# Nanobody replacements against an Ohtaekwangia SH3 domain-containing protein

The target is an SH3 domain-containing protein from Ohtaekwangia sp., possibly just one domain of it.

Target sequence: MNALDKLFKRGRLDGRDYIKEYLGLKVLSIKSLKSTVYSSPNKQTAVHLNRDTIVVVIGETNKWVKVKYCEGEGWIRKSDLK

Starting nanobody, numbered sequentially along the chain: QVQLVESGGGLVQAGGSLRLSCGASGTFYIFNRMGWYRQASGKQRELVASIIYSGRADYADSVKGRFTISRDNAKNTVYLQMNSLKPEDTAVYYCKARALEGDSFRSYWGQGTQVTVSS

Backbone model:
């Protein structure tokens, strides 16, 4: 919990490295200019994440990635991530 | 239901090698850490090796230089290459995997695979 807060509060590479190397978590960022967050695959919400927003990957399927971001968690289309 | 299935155990002569595998199924969660533990008869379960998603590994002192842990993230699988085996390596070997599920880490264990090293 505190480690994720550091990453999202700082928004920096230092926080990304901490999450990756200390907690052993996968970190990606939004590739698309604007990506819709889904509450479950194909069920969209009003939340959108901008390009380069850092997310922590907590799960994956063929086309979807479950992520944590600053204010919540949800599903993002895999094609929207880098 | 998350399932961890170990394979590769067996009987081997001292000085020999074995390769253990552990495949995970039944989940979309990725494991931030996977590892191997062992328990010899009458003893407590001890850490042998662990590996995080990016590949950084940690080893018990008793196996450094002889065992190598690795993982294939695409297959959700962790491996333990055991070389220069000794009778004291005889134990049941357990796979463990940990995932961040929501706001909490959750750990899963395999059923174990027997490794017996004869002198």
């Amino acid at each position: 919990m505190n480690a994720l807060d550091k990453l999202f509060k700082r928004g920096r590479l230092d926080g990304r490295d901490y999450i990756k190397e200390y907690l052993g978590l996968k970190v990606l960022s939004i590739k698309s200019l604007k990506s819709t967050v889904y509450s479950s695959p194909n069920k969209q919400t009003a939340v959108h994440l901008n390009r380069d927003t850092i997310v922590v990957v907590i799960g994956e399927t063929n086309k979807w990635v479950k992520v944590k971001y600053c204010e919540g968690e949800g599903w993002i289309r895999k094609s929207d991530l880098k | 239901q998350v399932q961890l299935v170990e394979s590769g155990g067996g009987l081997v002569q001292a000085g020999g090698s074995l390769r253990l595998s552990c495949g995970a199924s039944g989940t979309f969660y990725i494991f931030n850490r996977m590892g191997w533990y062992r328990q010899a008869s009458g003893k407590q379960r001890e850490l042998v090796a662990s590996i995080i998603y990016s590949g950084r590994a940690d080893y018990a002192d008793s196996v450094k230089g002889r065992f190598t842990i690795s993982r294939d993230n695409a297959k959700n699988t962790v491996y333990l290459q055991m070389n220069s085996l000794k009778p004291e390596d005889t134990a049941v070997y357990y796979c463990k995997a940990r995932a961040l599920e929501g706001d909490s880490f959750r750990s899963y264990w395999g059923q174990g695979t027997q490794v017996t090293v004869s002198s």

Nothing here is measured in a lab: every structure is computed, and every effect is judged from the predicted interface.

## I30→W and Y53→E

This pair is predicted to impair binding severely relative to the starting nanobody, which remains the reference. Binder I30, in CDR1, lies against target V57, G59 and E60 and forms a backbone hydrogen bond with I58. Y53, in CDR2, rests on target K26. The variant cannot be placed reliably. Tryptophan may be too bulky so close to the target's backbone, though losing the tyrosine ring could also matter.

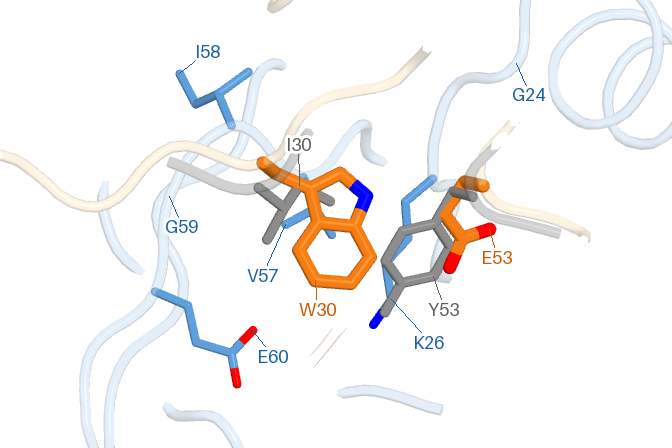
I30→W and Y53→E near target K26 and V57 to E60, with old side chains gray, new ones orange and target residues blue. Throughout, dashed lines are the polar contacts of just the one model drawn; only those that persist from model to model count as bonds in the text.

## N32→Q and G102→E

The calculation disfavors this variant. N32, in CDR1, hydrogen-bonds to the backbone of target L23 and touches G24 and L25, while G102, in CDR3, only grazes target I58, K68 and E73. No dependable binding geometry emerges. Glutamine may overshoot the backbone that asparagine reaches, or glutamate may fit poorly where there was no side chain.

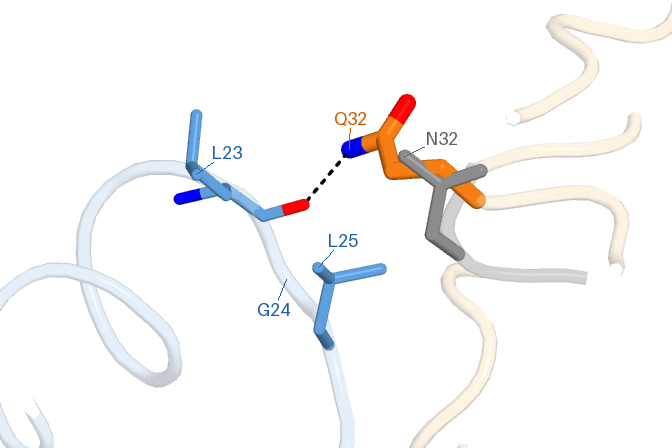
N32→Q beside target L23, G24 and L25.

## N32→H, Y53→W and F105→L

The predicted effect is negative. Histidine replaces the small amide bonded to target L23, tryptophan enlarges the ring on target K26, and leucine removes the CDR3 ring lying on target L25. With the variant's position on the target uncertain, no single replacement can be blamed.

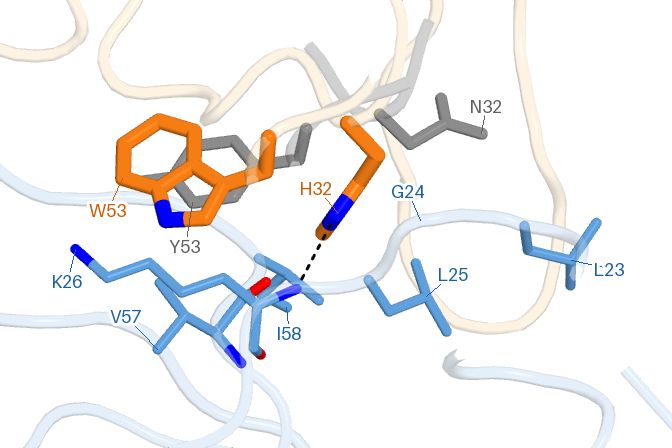
N32→H and Y53→W near target L23 to K26.

## T27→D, I30→V and L100→I

Together these are predicted to improve binding, and the variant becomes the reference. V30 keeps the backbone bond to target I58, and its contacts shift from V57, G59 and E60 to K26, V57 and I58. I100, in CDR3, meets target L4, L25 and I58 just as leucine did. D27 brushes target E60, where threonine had no lasting contact, and binder F28 gains packing against E60 and T61. The smaller valine may let CDR1 settle more closely, but its contribution is not isolated.

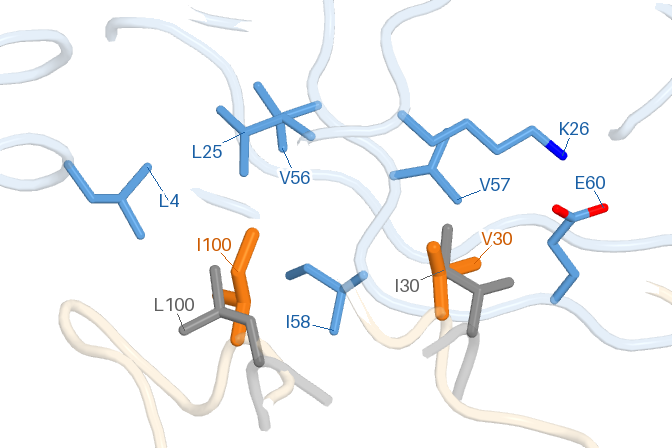
I30→V and L100→I among target L4, L25, K26, V57 and I58.

## A99→H, S104→G and S107→T

These CDR3 replacements are predicted to stabilize the complex, and all three enter the reference. The contacts do not explain why. Positions 99 and 107 have no lasting target contact before or after, and glycine gives up serine's faint contact with target N2 and L4. An effect on loop shape is possible.

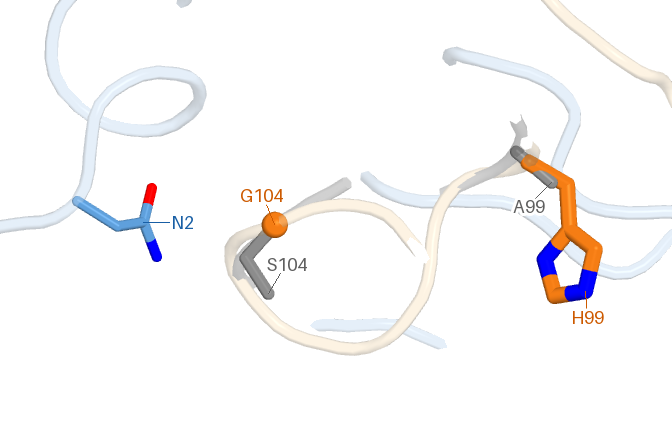
S104→G and A99→H, shown with target N2.

## N32→L, R98→M and D103→R

The calculation strongly disfavors this combination and yields no trustworthy arrangement. Leucine cannot make N32's side-chain hydrogen bond to the target backbone. D103, which formed a salt bridge with target K68 in the starting design, hydrogen-bonds to N2 in the reference, and arginine there might be repelled by the nearby lysine. Binder R98 has no persistent contact to lose.

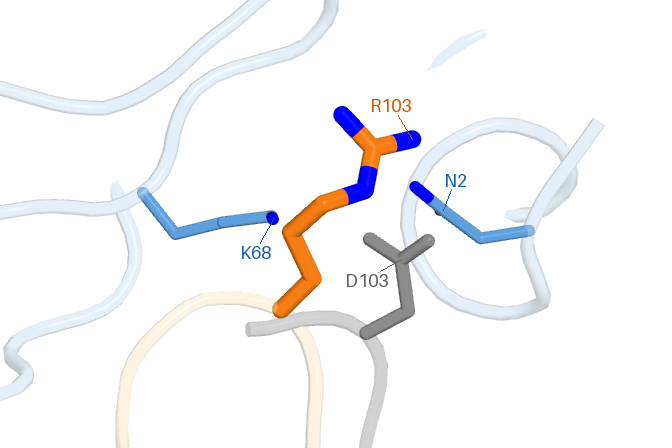
D103→R near target N2 and K68, with the variant laid onto the reference's pose.

## I100→W and D103→H

Binding is predicted to weaken. In the reference, I100 sits against the hydrophobic target residues L25, V56 and I58. W100 reaches L4 and L25 but leaves V56 and I58, and H103 loses the bond to N2. Binder Y29 also comes off target I58, and G102 loses a backbone hydrogen bond to K68. A large ring at 100 may displace the neighboring loops.

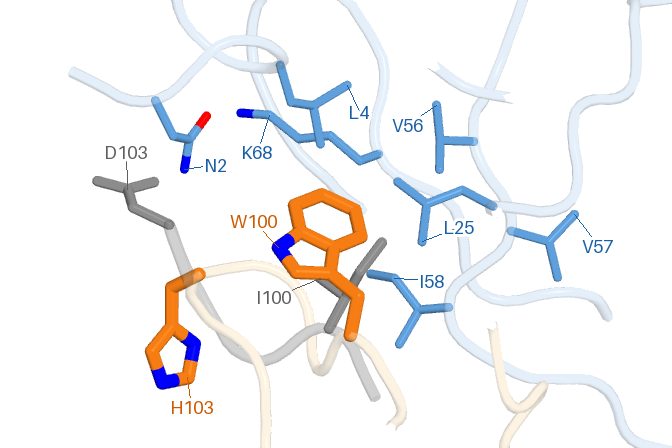
I100→W and D103→H near target N2, L4, L25, V56, I58 and K68.

## D27→E, F28→N and R98→A

The predicted effect is strongly negative, and the variant finds no well-defined position. Binder F28, in CDR1, spreads over target G59, E60, T61, K66 and W75, with a backbone hydrogen bond to E60. Small, polar asparagine cannot cover that surface. Since D27 and R98 make little or no contact, losing the ring is the likeliest cause.

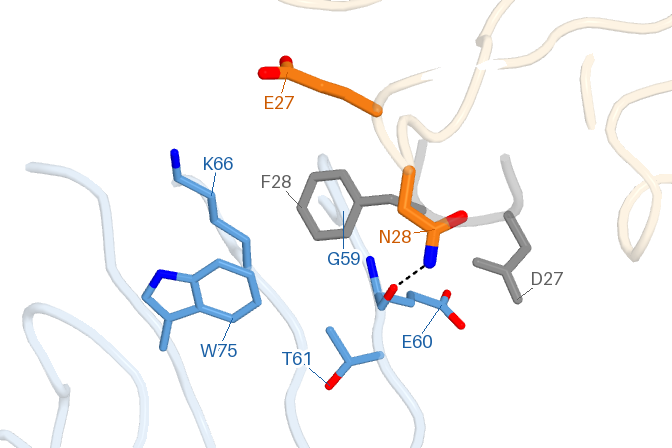
F28→N and D27→E beside target G59 to T61, K66 and W75.

## D27→L, F28→E and D103→E

These replacements are predicted to destabilize the complex greatly, leaving its geometry unresolved. Glutamate at 28 removes the ring and would bring negative charge toward target E60, which nearby K66 may not offset. Leucine alters a peripheral position, and the longer acid at 103 could disturb the bond to target N2.

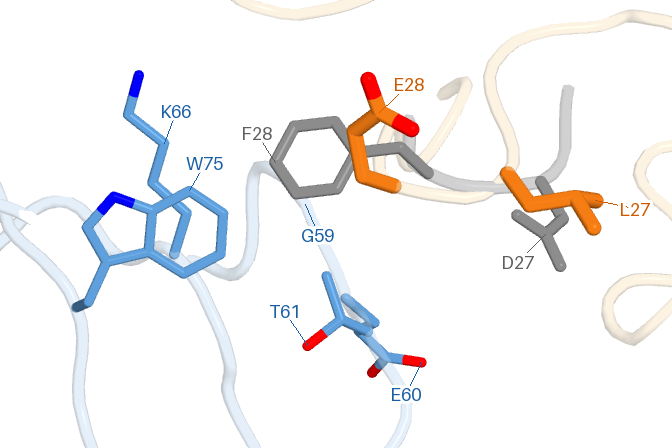
F28→E and D27→L beside target G59 to T61, K66 and W75.

## Y29→F, R56→Y and I100→Y

This variant is heavily disfavored by the calculation. F29 only skims target I58, against which tyrosine sat firmly. In CDR2, Y56 loses arginine's hydrogen bond to the backbone of target E21. Y100 bonds to target N2 and contacts L4, I58 and K68, but leaves L25 and V56. The backbone bonds from binder V30 to I58 and G102 to K68 both disappear. As with tryptophan, a ring at 100 accompanies losses elsewhere, which suggests crowding.

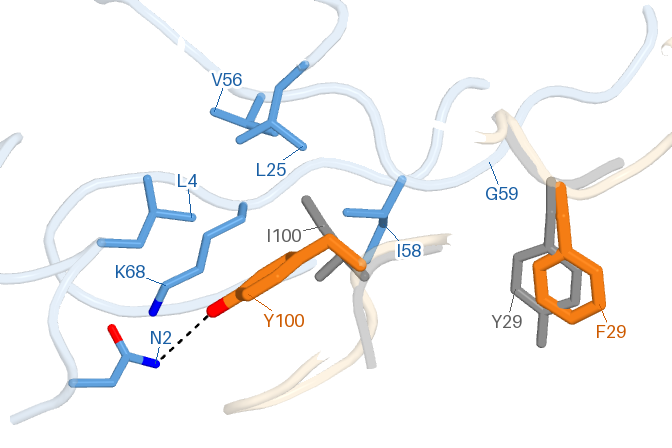
I100→Y and Y29→F near target N2, L4, L25, V56, I58 and K68.

## F28→R and Y53→A

A large loss of binding is predicted, with no reliable placement of the nanobody. Arginine could in principle pair with target E60, but it lacks phenylalanine's hydrophobic face for W75 and would approach the like charge of K66. Alanine also removes Y53's packing and hydrogen bond with target K26, so either loss could be responsible.

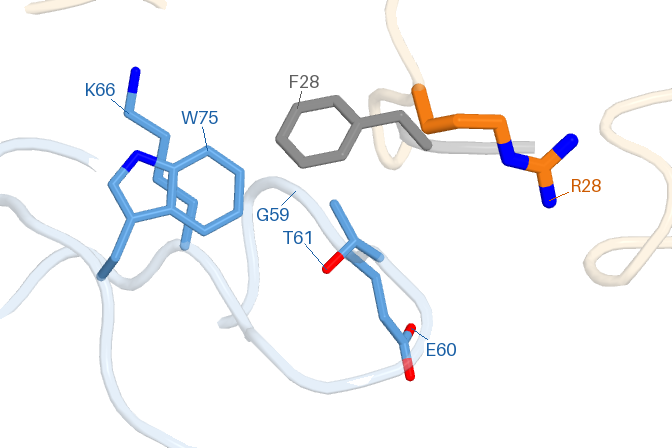
F28→R beside target G59 to T61, K66 and W75.

## R98→H and D103→W

The calculation favors this pair, and both replacements join the reference. W103 trades aspartate's hydrogen bond to target N2 for broad contact with N2, L4, K68 and G72. Its ring can cover leucine and the aliphatic part of lysine, which probably explains the gain, although H98, with no lasting contact, could help indirectly. Binder N32 now bonds to the backbone of target G24, while Y53 loses its hydrogen bond to K26.

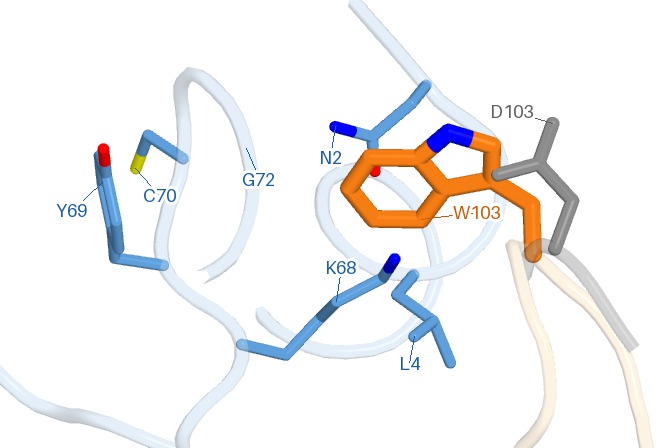
D103→W among target N2, L4, K68 and G72.

## I52→R and W103→V

These are predicted to impair binding sharply, and the model cannot settle on an arrangement. I52, in CDR2, rests against target E21 and G24, where a long, charged arginine may not fit despite the neighboring acid. Valine is hydrophobic but probably too short to span tryptophan's patch from target L4 to K68.

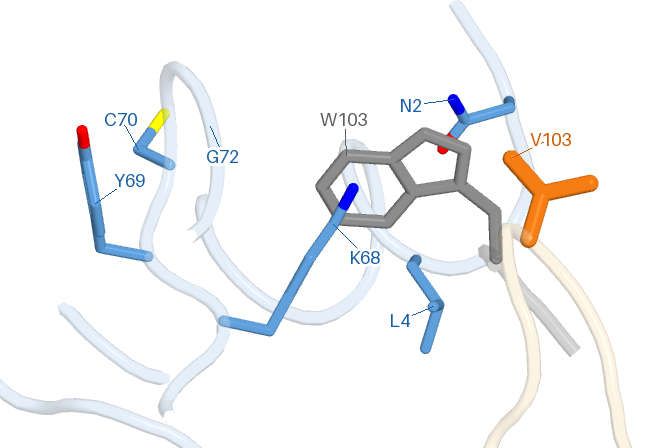
W103→V near target N2, L4, K68 and G72.

## V30→I and N32→W

The complex is predicted to be much less stable, and its structure is uncertain. Isoleucine adds one carbon beside target K26, V57 and I58, but the starting design accommodates it. Tryptophan is the stronger suspect, since it puts a large ring where a small amide bonds to the backbone of target G24.

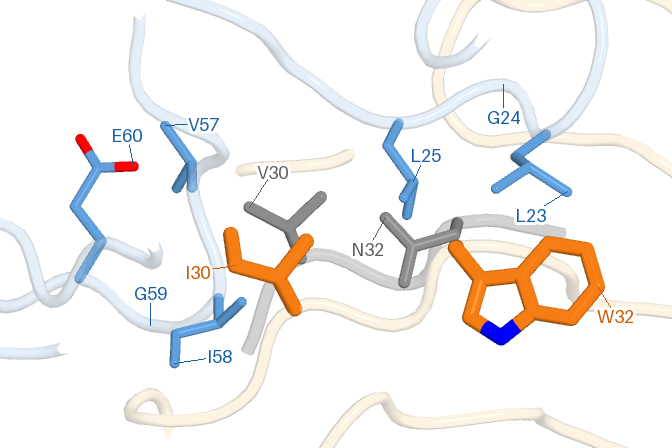
V30→I and N32→W near target G24, L25 and V57 to E60.

## F28→L, I100→L and W103→R

The predicted effect is large and negative. L28 keeps the backbone bond to target E60 and touches T61, but no longer covers G59, K66 or W75. L100 holds target I58 and exchanges L25 for L4 and K68. R103 gives up tryptophan's packing for a salt bridge with target D5, and binder Y29 leaves I58. Binder V30 gains contact with target G59 and E60, and Y53 bonds to K26 again, but these additions apparently cannot make up for two lost rings.

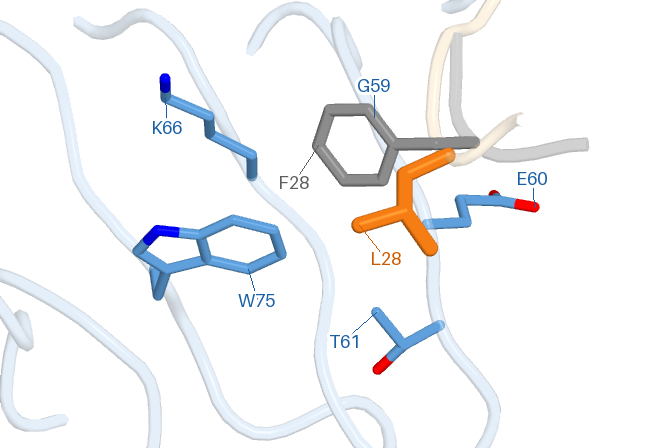
F28→L beside target G59 to T61, K66 and W75.

## Y53→K and W103→S

The calculation weighs heavily against this variant and cannot position it with confidence. Lysine replaces the ring on target K26 with a like charge, and serine is too small to cover target N2, L4, K68 and G72. Both are plausible causes.

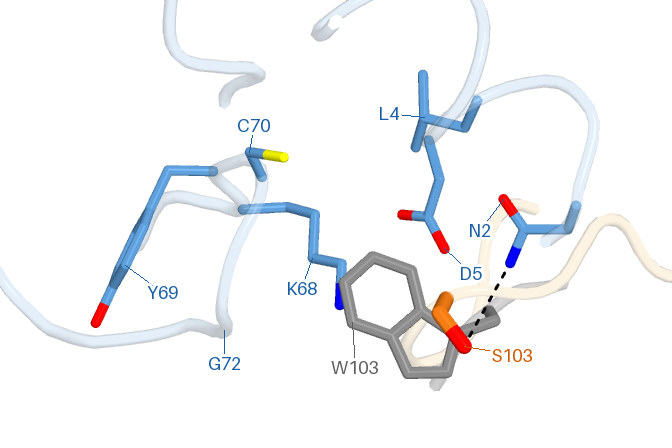
W103→S near target N2, L4, K68 and G72.

## V30→Y, G102→A and F105→I

Binding is predicted to fall steeply, with no credible bound geometry. Tyrosine, like tryptophan earlier, may crowd the backbone pairing between binder position 30 and target I58. Alanine could restrict the loop where G102 bonds to target K68, and isoleucine removes F105's ring from target L25.

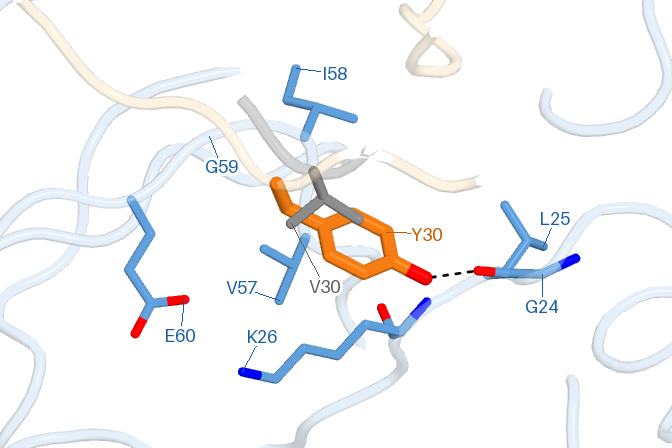
V30→Y near target K26 and V57 to E60.

## The best design and what this target wants

The best design carries T27→D, I30→V, R98→H, A99→H, L100→I, D103→W, S104→G and S107→T. It is predicted to bind far better than the starting nanobody, and its interface is modelled with confidence.

Final sequence: QVQLVESGGGLVQAGGSLRLSCGASGDFYVFNRMGWYRQASGKQRELVASIIYSGRADYADSVKGRFTISRDNAKNTVYLQMNSLKPEDTAVYYCKAHHIEGWGFRTYWGQGTQVTVSS

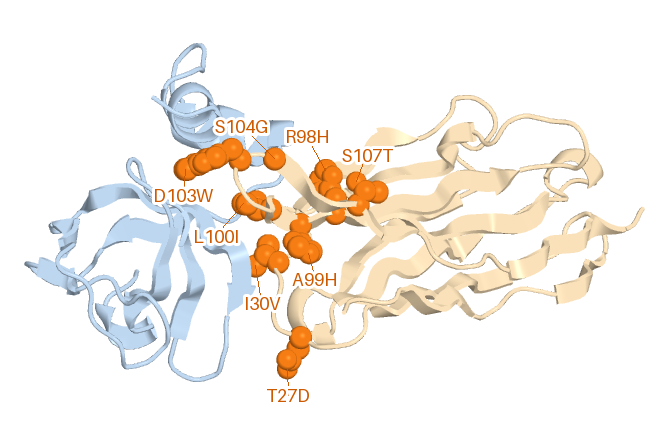
The whole final complex, with the target pale blue, the binder pale orange and side chains that differ from the start as orange spheres.

Because every variant combines replacements, preferences at single positions are inferences. In CDR1, the predictions favor phenylalanine at 28 over target G59 to T61, K66 and W75, tyrosine at 29 on I58, and a compact valine at 30, with backbone bonds to target E60 and I58. They also favor keeping N32, which bonds to the target backbone around G24. Binder R33 adds a bond to the backbone of target Y22.

In CDR2, the favored design keeps I52 against target E21 and G24, Y53 on K26, and R56 in a hydrogen bond and salt bridge with E21. In CDR3, the predictions favor a branched aliphatic residue at 100 on target L25 and I58, glycine at 102 bonded to K68, tryptophan at 103 across N2, L4, K68 and G72, and phenylalanine at 105 on L25.

The calculations argue against large rings at binder positions 30, 32 and 100, and against giving up the rings at 28, 53, 103 and 105. Adding a charge in place of hydrophobic packing is never part of a favored variant, even where an opposite target charge lies close by.